Fitting a nanobody to a Treponema dehydratase

An exposed stretch of beta sheet is an awkward thing to grip. It mixes charged, polar and greasy side chains, and every polar group that a binder covers must give up some of its water. A good partner has to match the shape of the surface while replacing those lost hydrogen bonds. That is the problem posed by a patch of strands and adjoining loops on the 3-hydroxymyristoyl/3-hydroxydecanoyl-(acyl carrier protein) dehydratase from Treponema.

The target sequence: MIHGIGEEEVIEKSESSVSLRVKIPAESDYFDGHFPAFKLLPAVAQIDLLAHYAQKYFGLPLSTPSIKRFKFSGKILPDTVVIFSIHYDKEKGRVTFEVTDASDGKSYSSGGYSV

The starting binder, a nanobody: QVQLVESGGGLVQPGRSLRLSCAASGYDGSFLRMAWYRQAPGKQRELVASIFIDGSANYADSVKGRFTISRDNGKNTVYLQMNSLKPEDTAVYYCNVNNTDYWGQGTQVTVSS

All structures and outcomes here are computed from models of the interface, and none is measured. Residues are numbered sequentially along each chain, without an antibody numbering scheme. The nanobody's three binding loops are CDR1, CDR2 and CDR3. Each design edits the running best, initially the starting binder, and replaces it only by ranking better.

The first design combines L32Y in CDR1 with T100M in CDR3. The binder's L32 lies against target residues S85, I86, H87, F97 and E98, with a backbone hydrogen bond to E98, while its T100 rests on target A102 and G105. The pair ranks far worse. The nanobody can no longer be placed reliably, so there are no new contacts to read. Both replacements are larger and could crowd the interface, but this design cannot separate their effects.

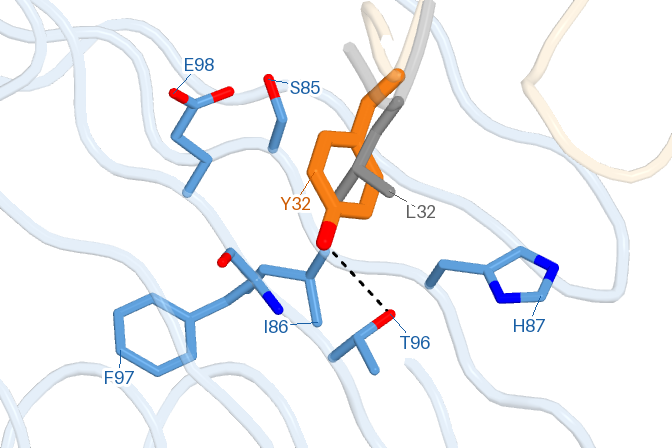
L32Y beside target S85, I86, H87, T96, F97 and E98, with the old side chain in gray, the new one in orange and target residues in blue. Throughout, dashed lines are the polar contacts of just the one model drawn; the text goes by what most predictions agree on, which may be fewer bonds.

Next comes R33K, at a CDR1 arginine that forms a salt bridge with target E12. This design ranks worse. Lysine keeps the bridge, so the contacts alone do not explain the drop. Arginine's broad, flat charged group may meet the carboxylate with better geometry than lysine's single amine.

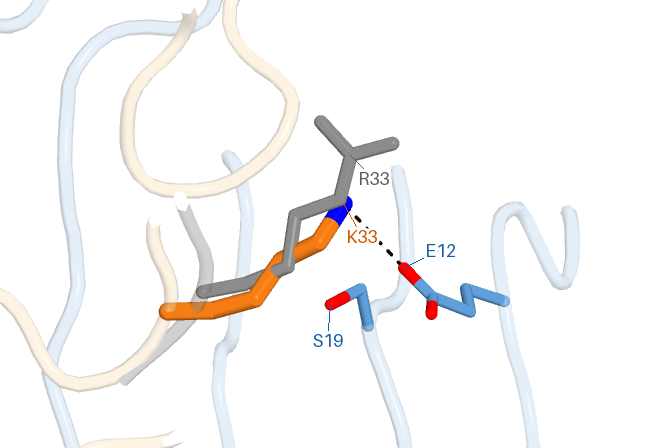
R33K with target E12 and S19.

F31W enlarges a CDR1 ring that only grazes target E98. The result ranks better and becomes the running best. The tryptophan settles against the target's T100, suggesting that its double ring reaches surface that phenylalanine leaves uncovered.

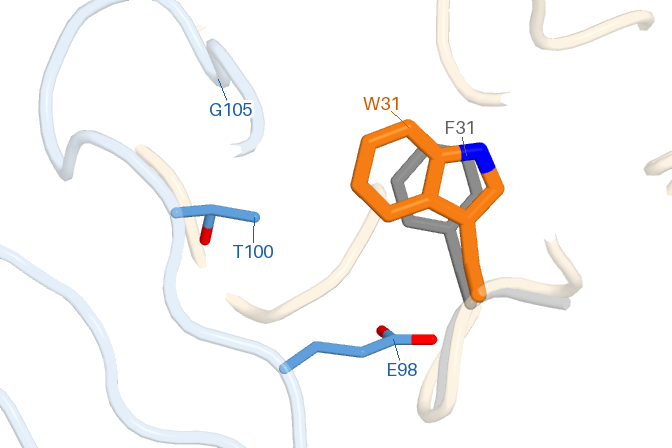
F31W near target E98, T100 and G105.

With W31 in place, L32Y is tried alone. The leucine now touches target S85, I86, T96, F97 and E98 and retains its backbone hydrogen bond. The design ranks far worse, again without a dependable bound arrangement. Tyrosine is therefore enough to do the damage, probably because its long, rigid ring has too little room against the strands.

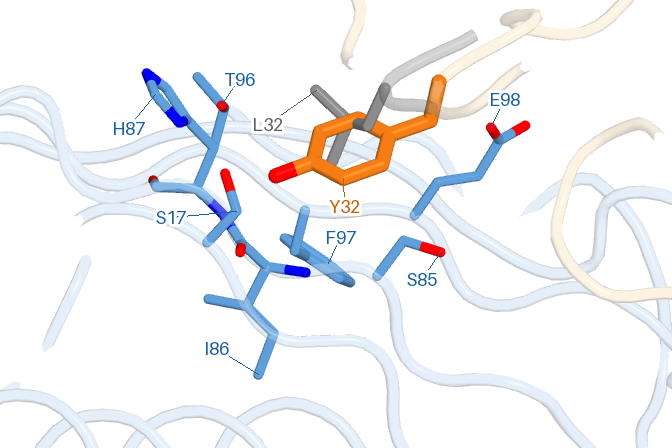
L32Y among target S17, S85, I86, H87, T96, F97 and E98.

L32N gives that same leucine's place on the strands, beside target S85 and T96, to a polar residue of similar size. It ranks better and is carried forward. Asparagine hydrogen bonds to the backbone and side chain of target S85 and to T96, lies against T96 and F97, and keeps the backbone bond to E98. Its amide can both donate and accept hydrogen bonds, so it likely satisfies polar groups that leucine merely covers. Nearby, binder I53 gains contact with target T96 and binder N98 with S85, although binder N99 loses its bond to E12.

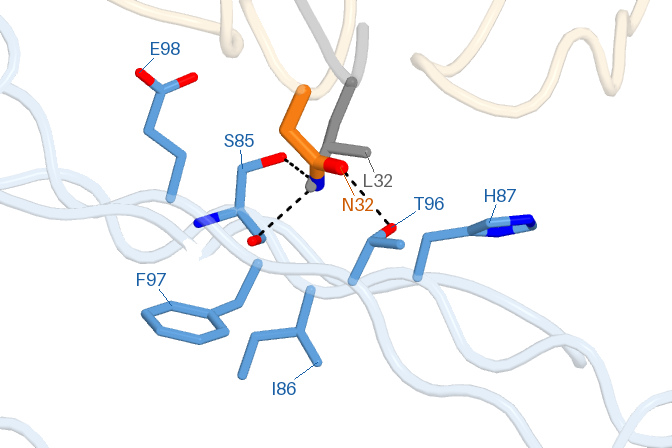
L32N against target S85, I86, H87, T96, F97 and E98.

Y27F removes the hydroxyl from a CDR1 tyrosine that touches and hydrogen bonds to target E98 and S107. The ranking is far worse. Phenylalanine makes neither bond and rests on target G105 instead, which suggests that a wholly nonpolar side chain suits this spot poorly.

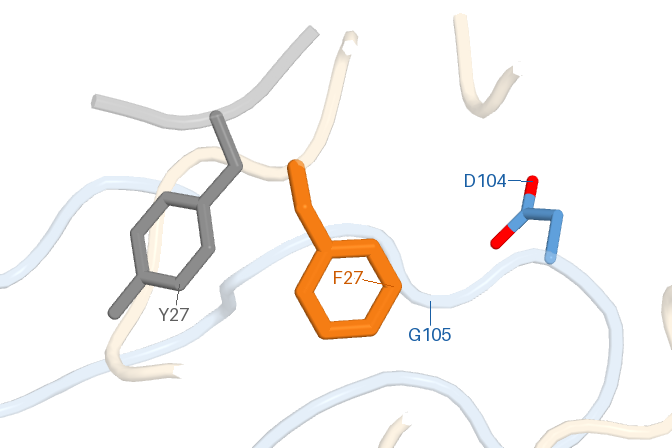
Y27F near target D104 and G105, with the old binder laid onto the new pose.

N32T replaces the binder's asparagine, bonded to target S85 and T96, with a shorter polar residue. This ranks far worse than the running best. Threonine touches S85 and hydrogen bonds to target E98, but the bonds to S85 and T96 are gone. Polarity alone seems insufficient without the reach and geometry of the amide.

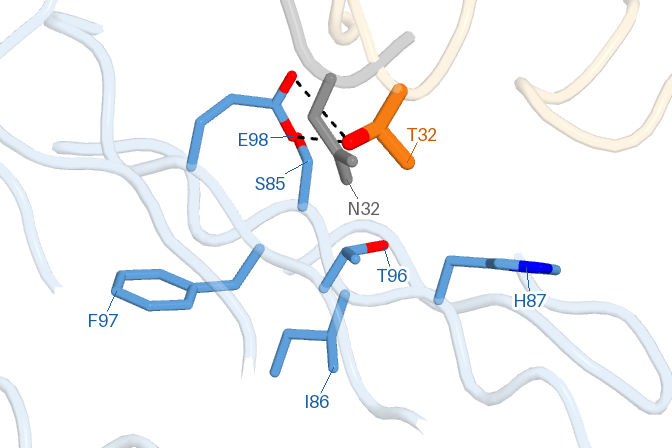
N32T beside target S85, I86, H87, T96, F97 and E98.

N32V exchanges the same amide, with its links to target S85 and T96, for a small hydrocarbon. It too ranks far worse. Valine sits against target S85, F97 and E98 and preserves the backbone bond, but its side chain cannot hydrogen bond. Nonpolar contact apparently does not repay the loss of asparagine's network.

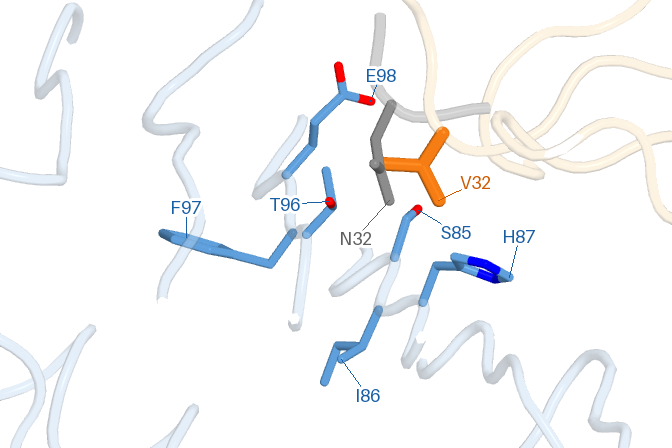
N32V with target S85, I86, H87, T96, F97 and E98.

The next design replaces two aspartates, through D28T in CDR1 and D54Y in CDR2. Binder D28, paired with target K71 at the start, has no stable partner by now. Binder D54 hydrogen bonds to target H87 but sits near the negative charge of target D89. Together the edits rank better, and both join the running best.

The new T28 brushes target K71, S73 and S107, while Y54 leans on target T96. Binder Y27 trades its bonds to target E98 and S107 for one to D104, and binder V2 gains a backbone-to-backbone bond with that same residue. Relief of charge repulsion is a plausible contributor, as is this rearrangement, but neither edit can be credited alone.

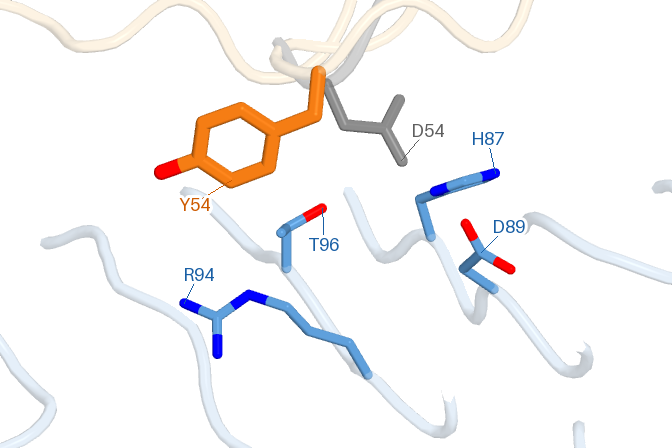
D54Y among target H87, D89, R94 and T96.

Y27F returns in this changed setting, where the tyrosine bonds to target D104 and lies along D104, G105 and K106. Once more it ranks far worse. Phenylalanine only skims D104, and binder V2 loses its hold on the same target loop. Removing the hydroxyl is costly in both arrangements, strengthening the case for a polar group here.

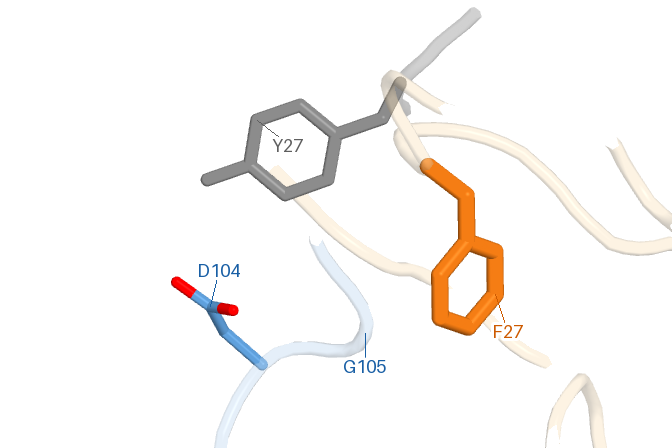
Y27F beside target D104 and G105, with the old binder superimposed on the new pose.

S30N and N32I arrive together in CDR1. Binder S30 holds target E98 through both backbone and side chain, and N32 bonds to target S85 and T96. The combination ranks far worse. N30 scarcely reaches E98, and I32 covers target S85, T96, F97 and E98 without hydrogen bonding to them. Lost bonds at either position could account for the result.

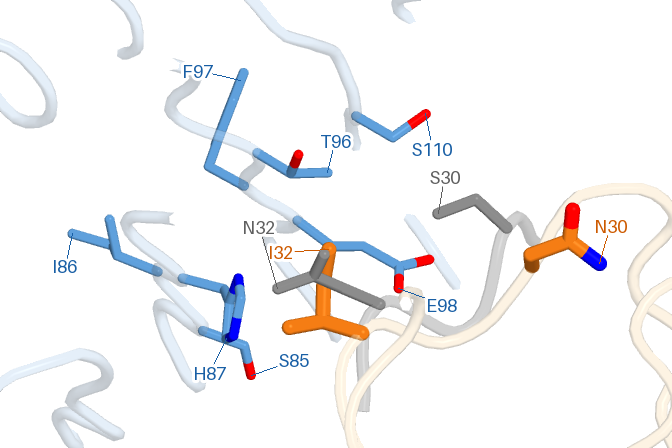
N32I and S30N with target S85, I86, H87, T96, F97, E98 and S110.

In CDR2, F52H alters a ring that rests on target S17 and H87. The design ranks far worse. Histidine makes only glancing contact with them, and binder V2 and Y27 lose their bonds to target D104. The smaller, more polar ring probably fills this space less well.

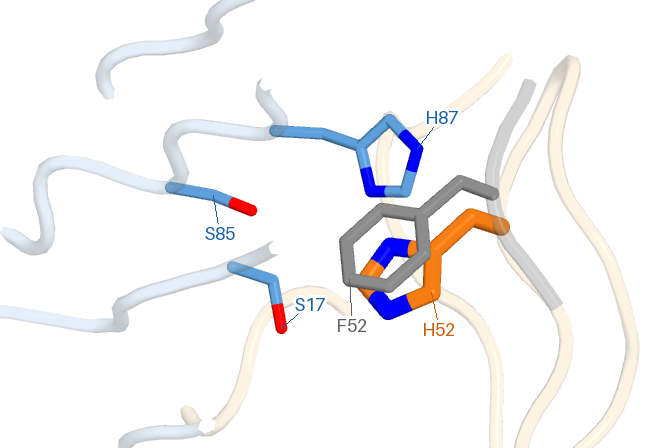
F52H near target S17, S85 and H87.

D101S changes a CDR3 aspartate that forms a salt bridge with target R21 and a backbone-to-backbone bond with target A102. A far worse ranking follows. Serine keeps that bond and adds another to the A102 backbone, but the salt bridge disappears, as do the binder's bonds to target D104. A neutral hydrogen bond appears to be a poor substitute for the charge pair.

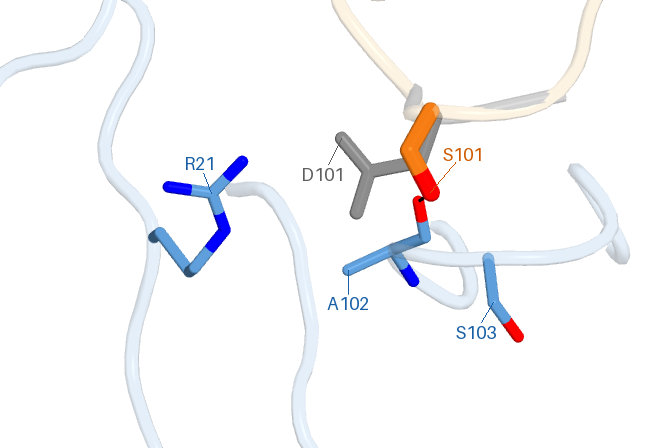
Binder D101S with target R21, A102 and S103.

T100A trims the neighboring binder threonine, which lightly touches the target's I83, T100, D101, A102 and G105. This one ranks worse. Alanine retains most of those faint contacts, so the local change explains little. Binder V2 and Y27 again lose their bonds to target D104, hinting that the threonine helps set how the nanobody sits.

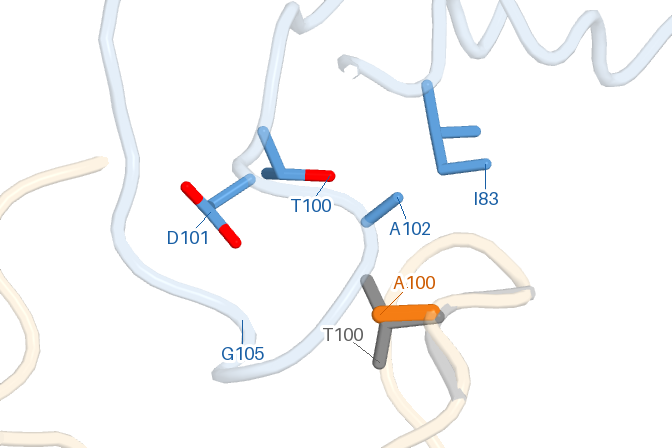
Binder T100A among the target's I83, T100, D101, A102 and G105.

Another design pairs G29F with N32D in CDR1. The glycine just brushes target E98 and S107, while the asparagine bonds to target S85 and T96. The pair ranks far worse and yields no trustworthy model of the complex. Aspartate lacks the amide's hydrogen bond donor and brings negative charge near E98, while phenylalanine may crowd or distort the loop. Either could be responsible.

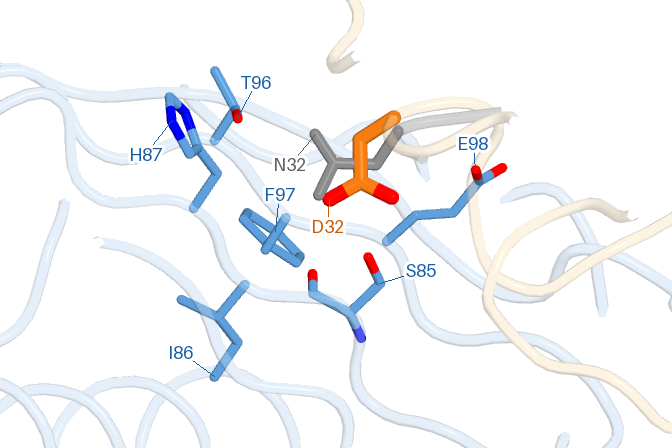
N32D beside target S85, I86, H87, T96, F97 and E98, with the variant laid onto the earlier design's pose.

Y27Q puts a flexible amide in place of the binder tyrosine that bonds to target D104 and lies along D104 to K106. It ranks about the same, and the running best keeps its tyrosine. Glutamine rests on target G105 and K106, so an aromatic ring seems dispensable. It shows no hydrogen bond to D104, so that bond alone cannot explain phenylalanine's poor showing. Polarity combined with close contact along the loop may be what counts.

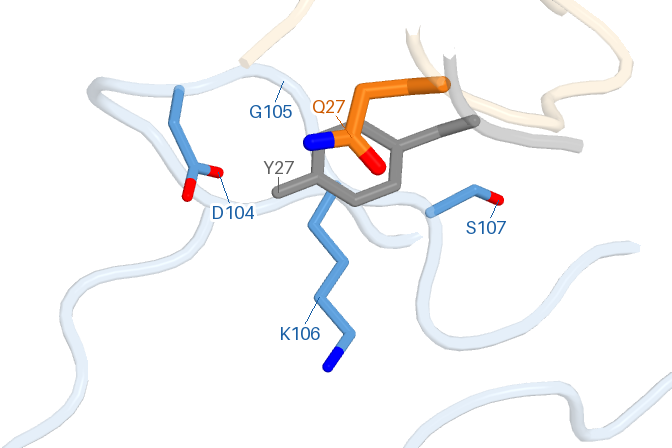
Y27Q along target D104, G105, K106 and S107.

The best design overall carries D28T, F31W, L32N and D54Y. It ranks far better than the start, and its interface is predicted with confidence, though whether it really binds is unknown.

Its sequence: QVQLVESGGGLVQPGRSLRLSCAASGYTGSWNRMAWYRQAPGKQRELVASIFIYGSANYADSVKGRFTISRDNGKNTVYLQMNSLKPEDTAVYYCNVNNTDYWGQGTQVTVSS

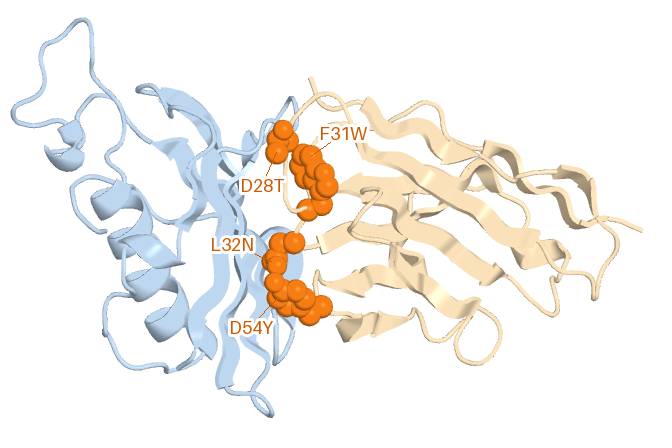
The whole final complex, with the target in pale blue, the binder in pale orange and side chains that differ from the start as orange spheres.

Against this target, the predictions favor a closely fitted polar center. Binder position 32 does best with asparagine, bonding to target S85 and T96, while binder S30, N98 and the CDR1 backbone engage target E98. Around that center they favor aromatic rings: tryptophan at 31, which ends up against target S107, and phenylalanine at 52, on target S17 and H87. Tyrosine at 54 lies on target T96, though its benefit is seen only together with threonine at 28.

The predictions also favor keeping two charge pairs, binder R33 with target E12 and binder D101 with target R21. Toward the target loop from A102 to K106, they prefer tyrosine or glutamine at binder position 27 and threonine over alanine at 100. The things to avoid in the binder are a bulky ring or a short, branched side chain at 32, phenylalanine at 27, histidine at 52, lysine at 33, loss of the charge at 101 and, more tentatively, an acidic side chain facing target D89.